Our starting design was a 64-residue helical minibinder, modelled with its first and third helices lying across a helix and a neighbouring strand of its target, a Roadblock/LC7 family protein from the TACK group.

Target sequence: MEPSGEFESLINDVKNSLGDSLISMKIFTSDGIILYSDSKQSPGEDFLVASFSAMAEISKSISAHLSLKEPSILLLEEGHFILIRRVIRDVILMVNVKGSYEDHLEAIAGILRRLSEFFH

Starting design: MLTHEELIGDLRRLLEIAQAMNPDASPRVQRRFRRLERRIDRVKDDPNSKEEIESIFHGILAIV

The predicted pose of the binder on its target:
Amino acid sequence: MEPSGEFESLINDVKNSLGDSLISMKIFTSDGIILYSDSKQSPGEDFLVASFSAMAEISKSISAHLSLKEPSILLLEEGHFILIRRVIRDVILMVNVKGSYEDHLEAIAGILRRLSEFFH
Amino acid sequence: MLTHEELIGDLRRLLEIAQAMNPDASPRVQRRFRRLERRIDRVKDDPNSKEEIESIFHGILAIV
């Protein structure tokens, strides 16, 4: 659906903003359609995407009820973190990044802005 | 416009998904899941528990 050259260029720019810190990246829809993945598709990957898509929808519902902004899902691991965040509409970004979330705040904000503009 | 009952149901669904994603969870993580389950049970009949519900919600999302 998306133009291949423009989307690939965007993906490369996003990857470059995180550089060597980027372990993996996925972009998928809230109904579980994978738009980009830097890993080979597998049953475990499909389950993970479906699970996070469901969590994002439930989180949106709960956030709306509590009058909160929809939060990012942040899985903190030793030495890295996984961020899952709605970009715009039904588009969700998942990144696995070395180091701490706090050290990457500006890069992540820029990435979300670029993706939001592309999918606008 | 969730009712309180629907909100509690959504918290439980969210926790169930988090548990299903962690089938090999360490004992520490398993204790966190059980504690969150108990916290949900304590607020299920208390519609004035907004702050605790927010804390439970964020606790589920910050699993590890």

From the binder's first helix, Leu7, Leu14 and Ile17 covered a largely greasy stripe that included target Met55, Ile58 and Ile62. From the third, Phe57 and Leu61 gathered around target Pro71. All the structures and outcomes here were computed, with each effect judged by comparing predicted interfaces rather than by measurement.

The first variant, L2I with F57A and L61M, was predicted to be very harmful. The binder could no longer be placed reliably. Losing the ring that met target Ser59, Ile62, Leu68 and Pro71 was a plausible cause, although the mutations came together.

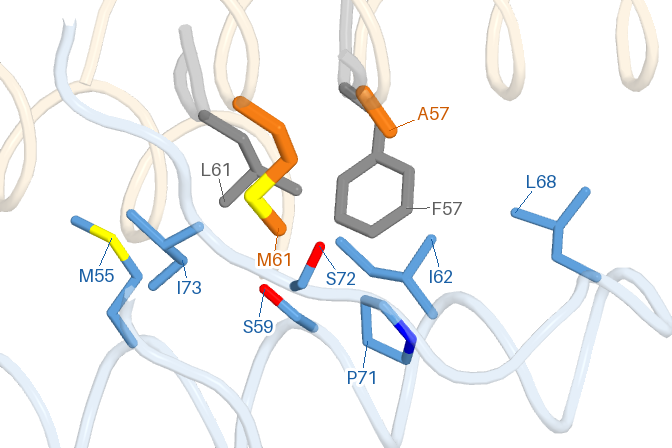
L61M and F57A are shown near target Ile62, Pro71 and Ile73, with old side chains gray, new ones orange and target residues blue. In every panel, a dashed line is a polar contact in that particular model; the text follows the consensus of the predictions, so the two can differ.

Next came A20I, E54S and L61F, together predicted to be harmless. Binder Ile20 leaned on target Phe47 and binder Phe61 reached target Ser59, while binder Ser54 only grazed target Leu68. Gains and losses may have cancelled, and the start remained the working design.

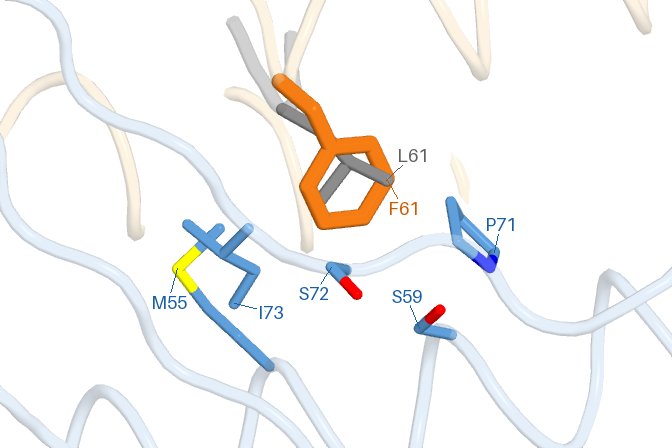
L61F is shown with target Ser59, Pro71 and Ile73.

L61V alone was predicted to be helpful and entered the working design. Valine kept the contacts with target Pro71 and Ile73, and its backbone formed a hydrogen bond with that of target Leu74. Perhaps the shorter side chain let the backbones approach.

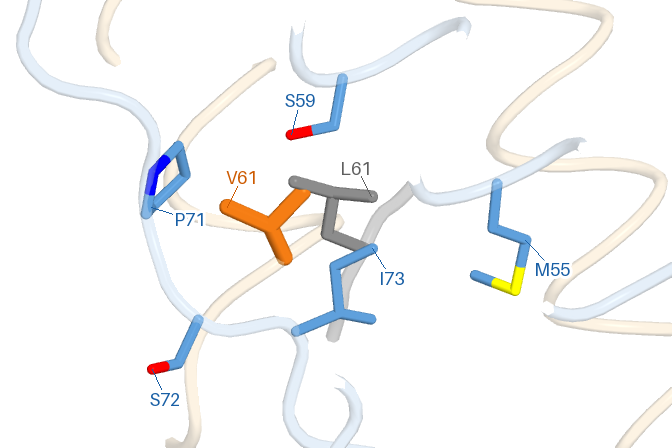
L61V is shown beside target Pro71, Ser72 and Ile73.

For D24T, the prediction was no real change, and it was left behind. Neither residue in this binder loop touched the target steadily, and a contact lost between binder Met1 and target His65 apparently mattered little.

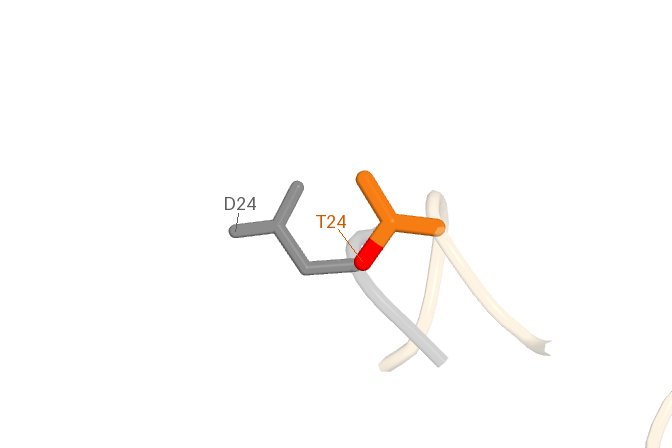
D24T is shown with no target residue near enough to draw.

L14W was predicted to be severely harmful. Leucine had rested against target Met55 and Ile58, and with tryptophan no dependable arrangement emerged. The double ring was probably too bulky for that space.

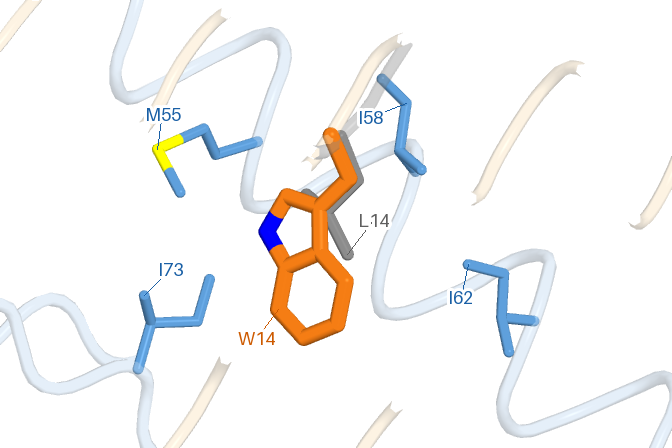
L14W is shown among target Met55, Ile58, Ile62 and Ile73.

A variant with L14F, E54Q and I63L came out as harmful in the prediction. Binder Phe14 additionally reached target Ser59 and Ile73, binder Gln54 stayed against target Leu68, and binder Leu63 merely brushed the strand. These contacts did not explain the decline, though crowding at position 14 was possible.

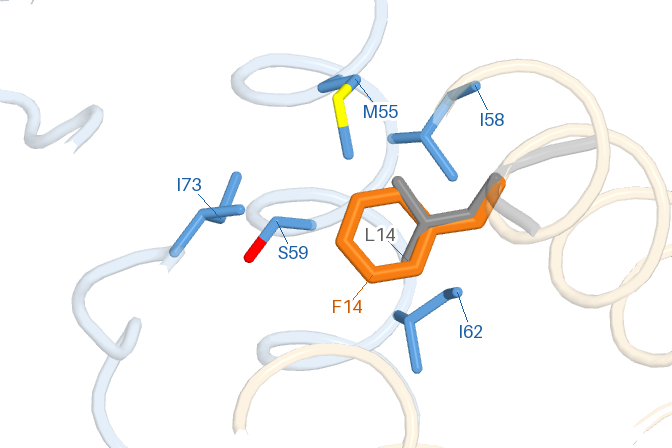
L14F is shown with target Met55, Ile58, Ser59 and Ile73.

The single mutation F57L was predicted to be very harmful. Leucine still met target Ile62 and Pro71 but lost target Ser59, Ser63 and Leu68, and a new contact from binder His58 to target Pro71 did not compensate. A broad ring seemed necessary to span the target's helix and loop.

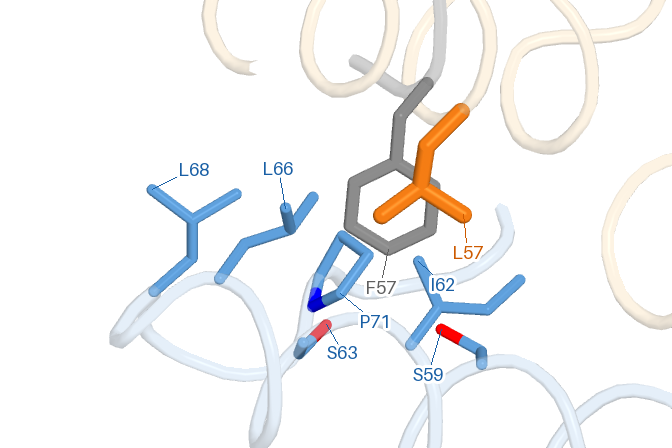
F57L is shown amid target Ser59, Ile62, Ser63, Leu68 and Pro71.

Together, M21L, N22R and K50E were predicted to be helpful, and all joined the working design. Where binder Asn22 had only skimmed the strand, arginine lay along it, hydrogen bonding to the backbone of target Leu76 and forming a salt bridge with target Glu77. Binder Leu21 traded target Leu48 for Leu75, while binder Glu50 stayed peripheral. Arginine's reach and positive charge offered the likeliest explanation, but it was never tested alone.

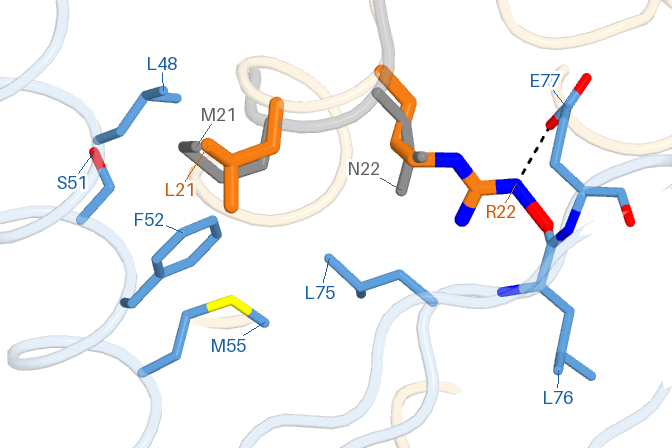
M21L and N22R are shown near target Phe52, Leu75, Leu76 and Glu77.

Then came V61F, predicted to be strongly harmful. The ring added target Ser59 and binder Val64 gained strand contacts, but binder Leu21 and Arg22 lost target Leu75, and the arginine's hydrogen bond disappeared. Phenylalanine had been tolerated earlier, replacing leucine alongside other mutations, so its cost here may have come from disturbing the newer fit along the strand.

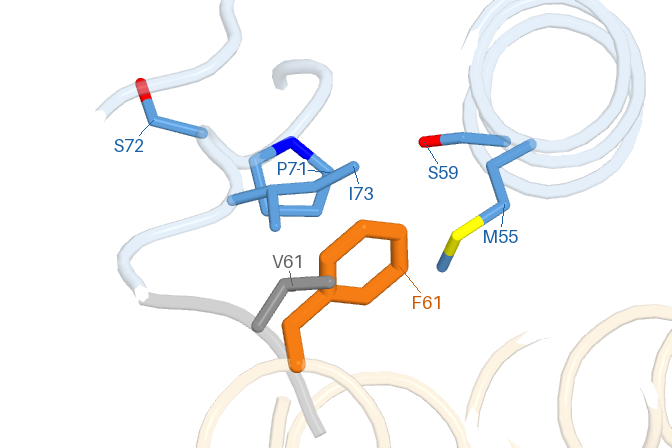
V61F is shown beside target Ser59, Pro71 and Ile73.

The combination of L2I, L11I and A62L was predicted to be harmful. The isoleucines preserved contacts with target His65 and Ile62. Binder Leu62 met target Leu74 and Tyr101 and made a backbone hydrogen bond with target Ser72. However, binder Asp10, Leu21 and Arg22 each gave up some packing, suggesting a local gain at the expense of the wider fit.

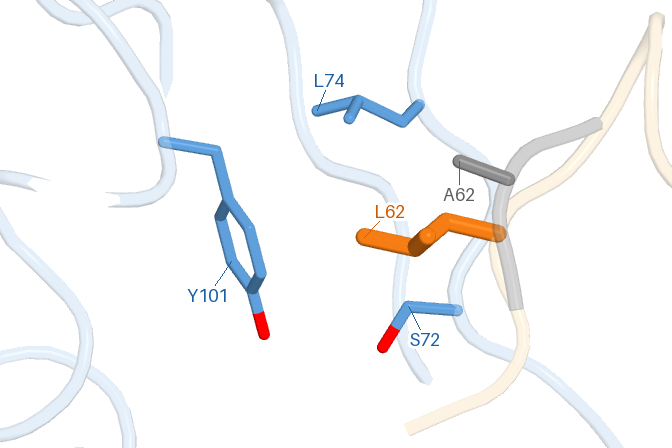
A62L is shown with target Ser72, Leu74 and Tyr101.

With D10L, D24N and V64S, the predicted effect was helpful, and this variant became the working design. Binder Leu10 touched target Ile58 and Ile62 just as aspartate had, while binder Asn24 and Ser64 made little or no contact. Replacing a charge with a hydrocarbon beside those isoleucines plausibly outweighed some lost packing between binder Arg22 and target Leu76, although no mutation was isolated.

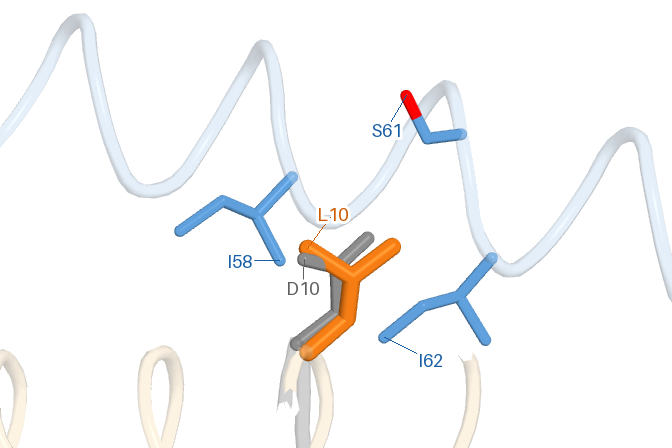
D10L is shown against target Ile58, Ser61 and Ile62.

L14Y, A18V and E50T were jointly predicted to be harmful. Binder Tyr14 extended to target Ile73, but binder Phe57 lost target Ser63, and the other mutated positions remained marginal. Again, a ring at position 14 may have nudged its neighbours out of place.

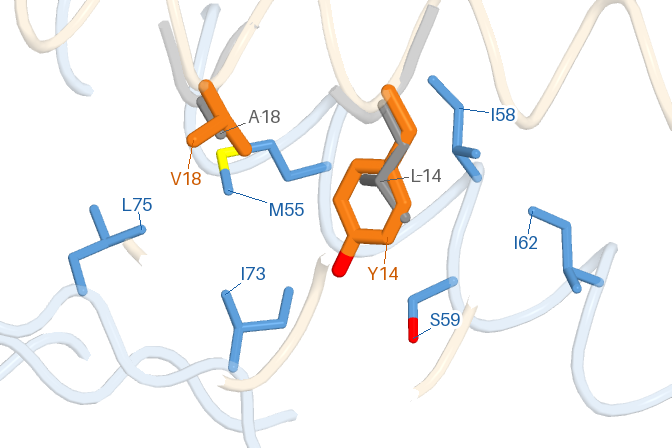
L14Y and A18V are shown near target Met55, Ile58, Ile73 and Leu75.

A variant carrying L2F, F57Y and A62R was predicted to be harmless, but no better, and was not kept. Binder Tyr57 retained most of the ring's packing and hydrogen bonded to target Ser59 and Ser63. Binder Phe2 added target Ser61 and a backbone hydrogen bond to target His65, and binder Arg62 settled against target Leu74, while binder Leu11 lost target Ile62. The result fitted the idea that position 57 needed an aromatic ring.

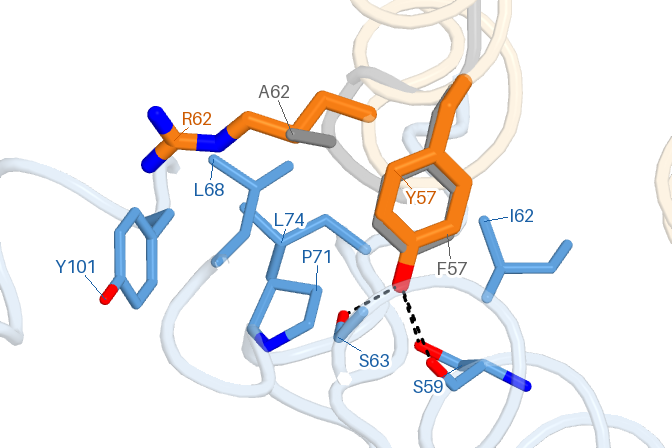
F57Y and A62R are shown with target Ser59, Ser63, Pro71 and Leu74.

For L14R, E50R and I63M, the predicted effect was very harmful, leaving no trustworthy placement. Binder positions 50 and 63 had hardly engaged the target, so suspicion fell on the long, charged arginine introduced beside target Met55 and Ile58.

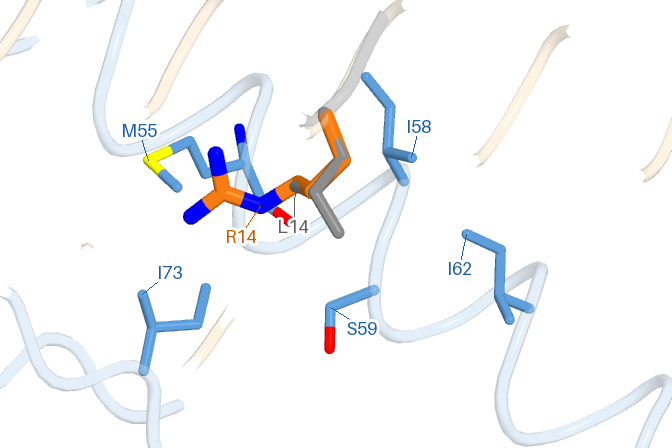
L14R is laid onto the earlier design's pose, near target Met55, Ile58 and Ile62.

On its own, I63L was predicted to be harmless and was not adopted. Binder Leu63 met target Leu75 and binder Phe57 picked up target Leu66, without evident benefit. That made this mutation a less likely culprit in the earlier variant containing L14F.

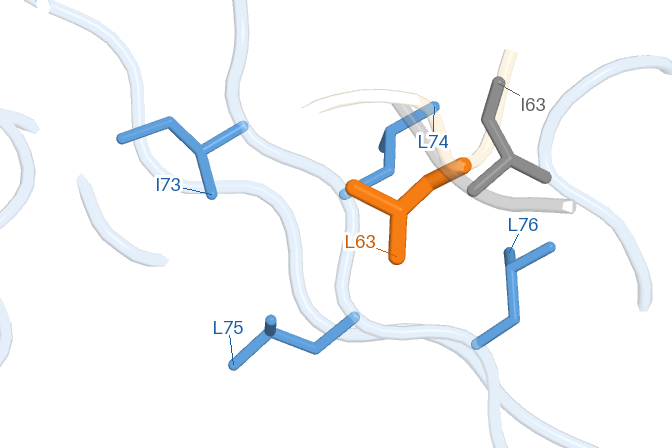
I63L is shown along target Ile73, Leu74, Leu75 and Leu76.

L7V, L11K and R28E were predicted to be highly harmful, and the binder's position became uncertain. Both binder leucines had covered target Ile62, whereas binder Arg28 had no lasting contact. Shortening one leucine and giving the other position a charge probably spoiled that hydrophobic patch.

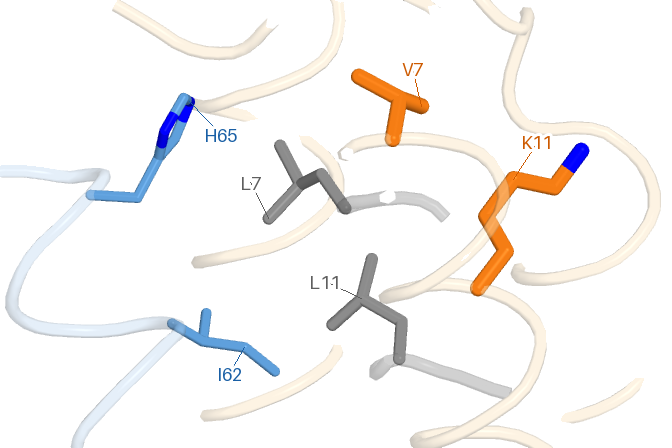
L7V and L11K are laid onto the earlier design's pose, beside target Ile62 and His65.

The best design overall therefore carried D10L, M21L, N22R, D24N, K50E, L61V and V64S. It was predicted to be far better than the start, with a confidently modelled interface.

Final design: MLTHEELIGLLRRLLEIAQALRPNASPRVQRRFRRLERRIDRVKDDPNSEEEIESIFHGIVAIS

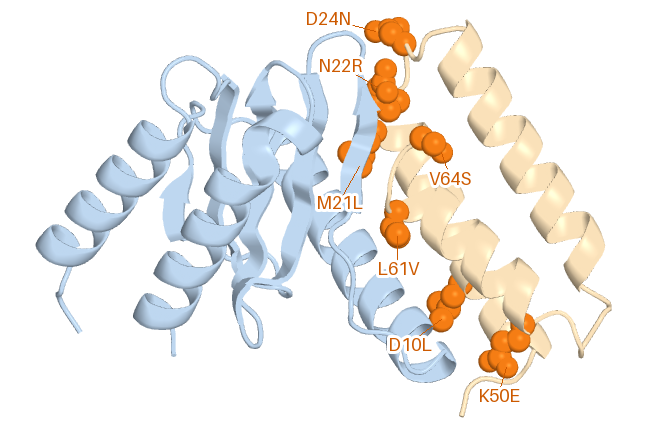
The whole final complex is shown with the target pale blue, the binder pale orange and side chains that differ from the start as orange spheres.

So what did this target want? The predictions favored an aliphatic face on the binder's first helix, with Leu7, Leu10, Leu11, Leu14, Ile17 and Leu21 following the target helix from Ser51 to His65. They favored an aromatic ring at binder position 57, phenylalanine or possibly tyrosine, between target Ile62 and Pro71. Along the target's strand, they preferred a compact valine at binder position 61, its backbone bonded to target Leu74, and probably an arginine at position 22 to pair with target Glu77.

The predictions argued against removing the ring at binder position 57 or swapping Val61 for phenylalanine. Variants with rings at position 14, or positive charges at 11 or 14, also fared poorly, though most carried other mutations. Extra contacts alone were no guarantee, especially when they came at the cost of existing ones.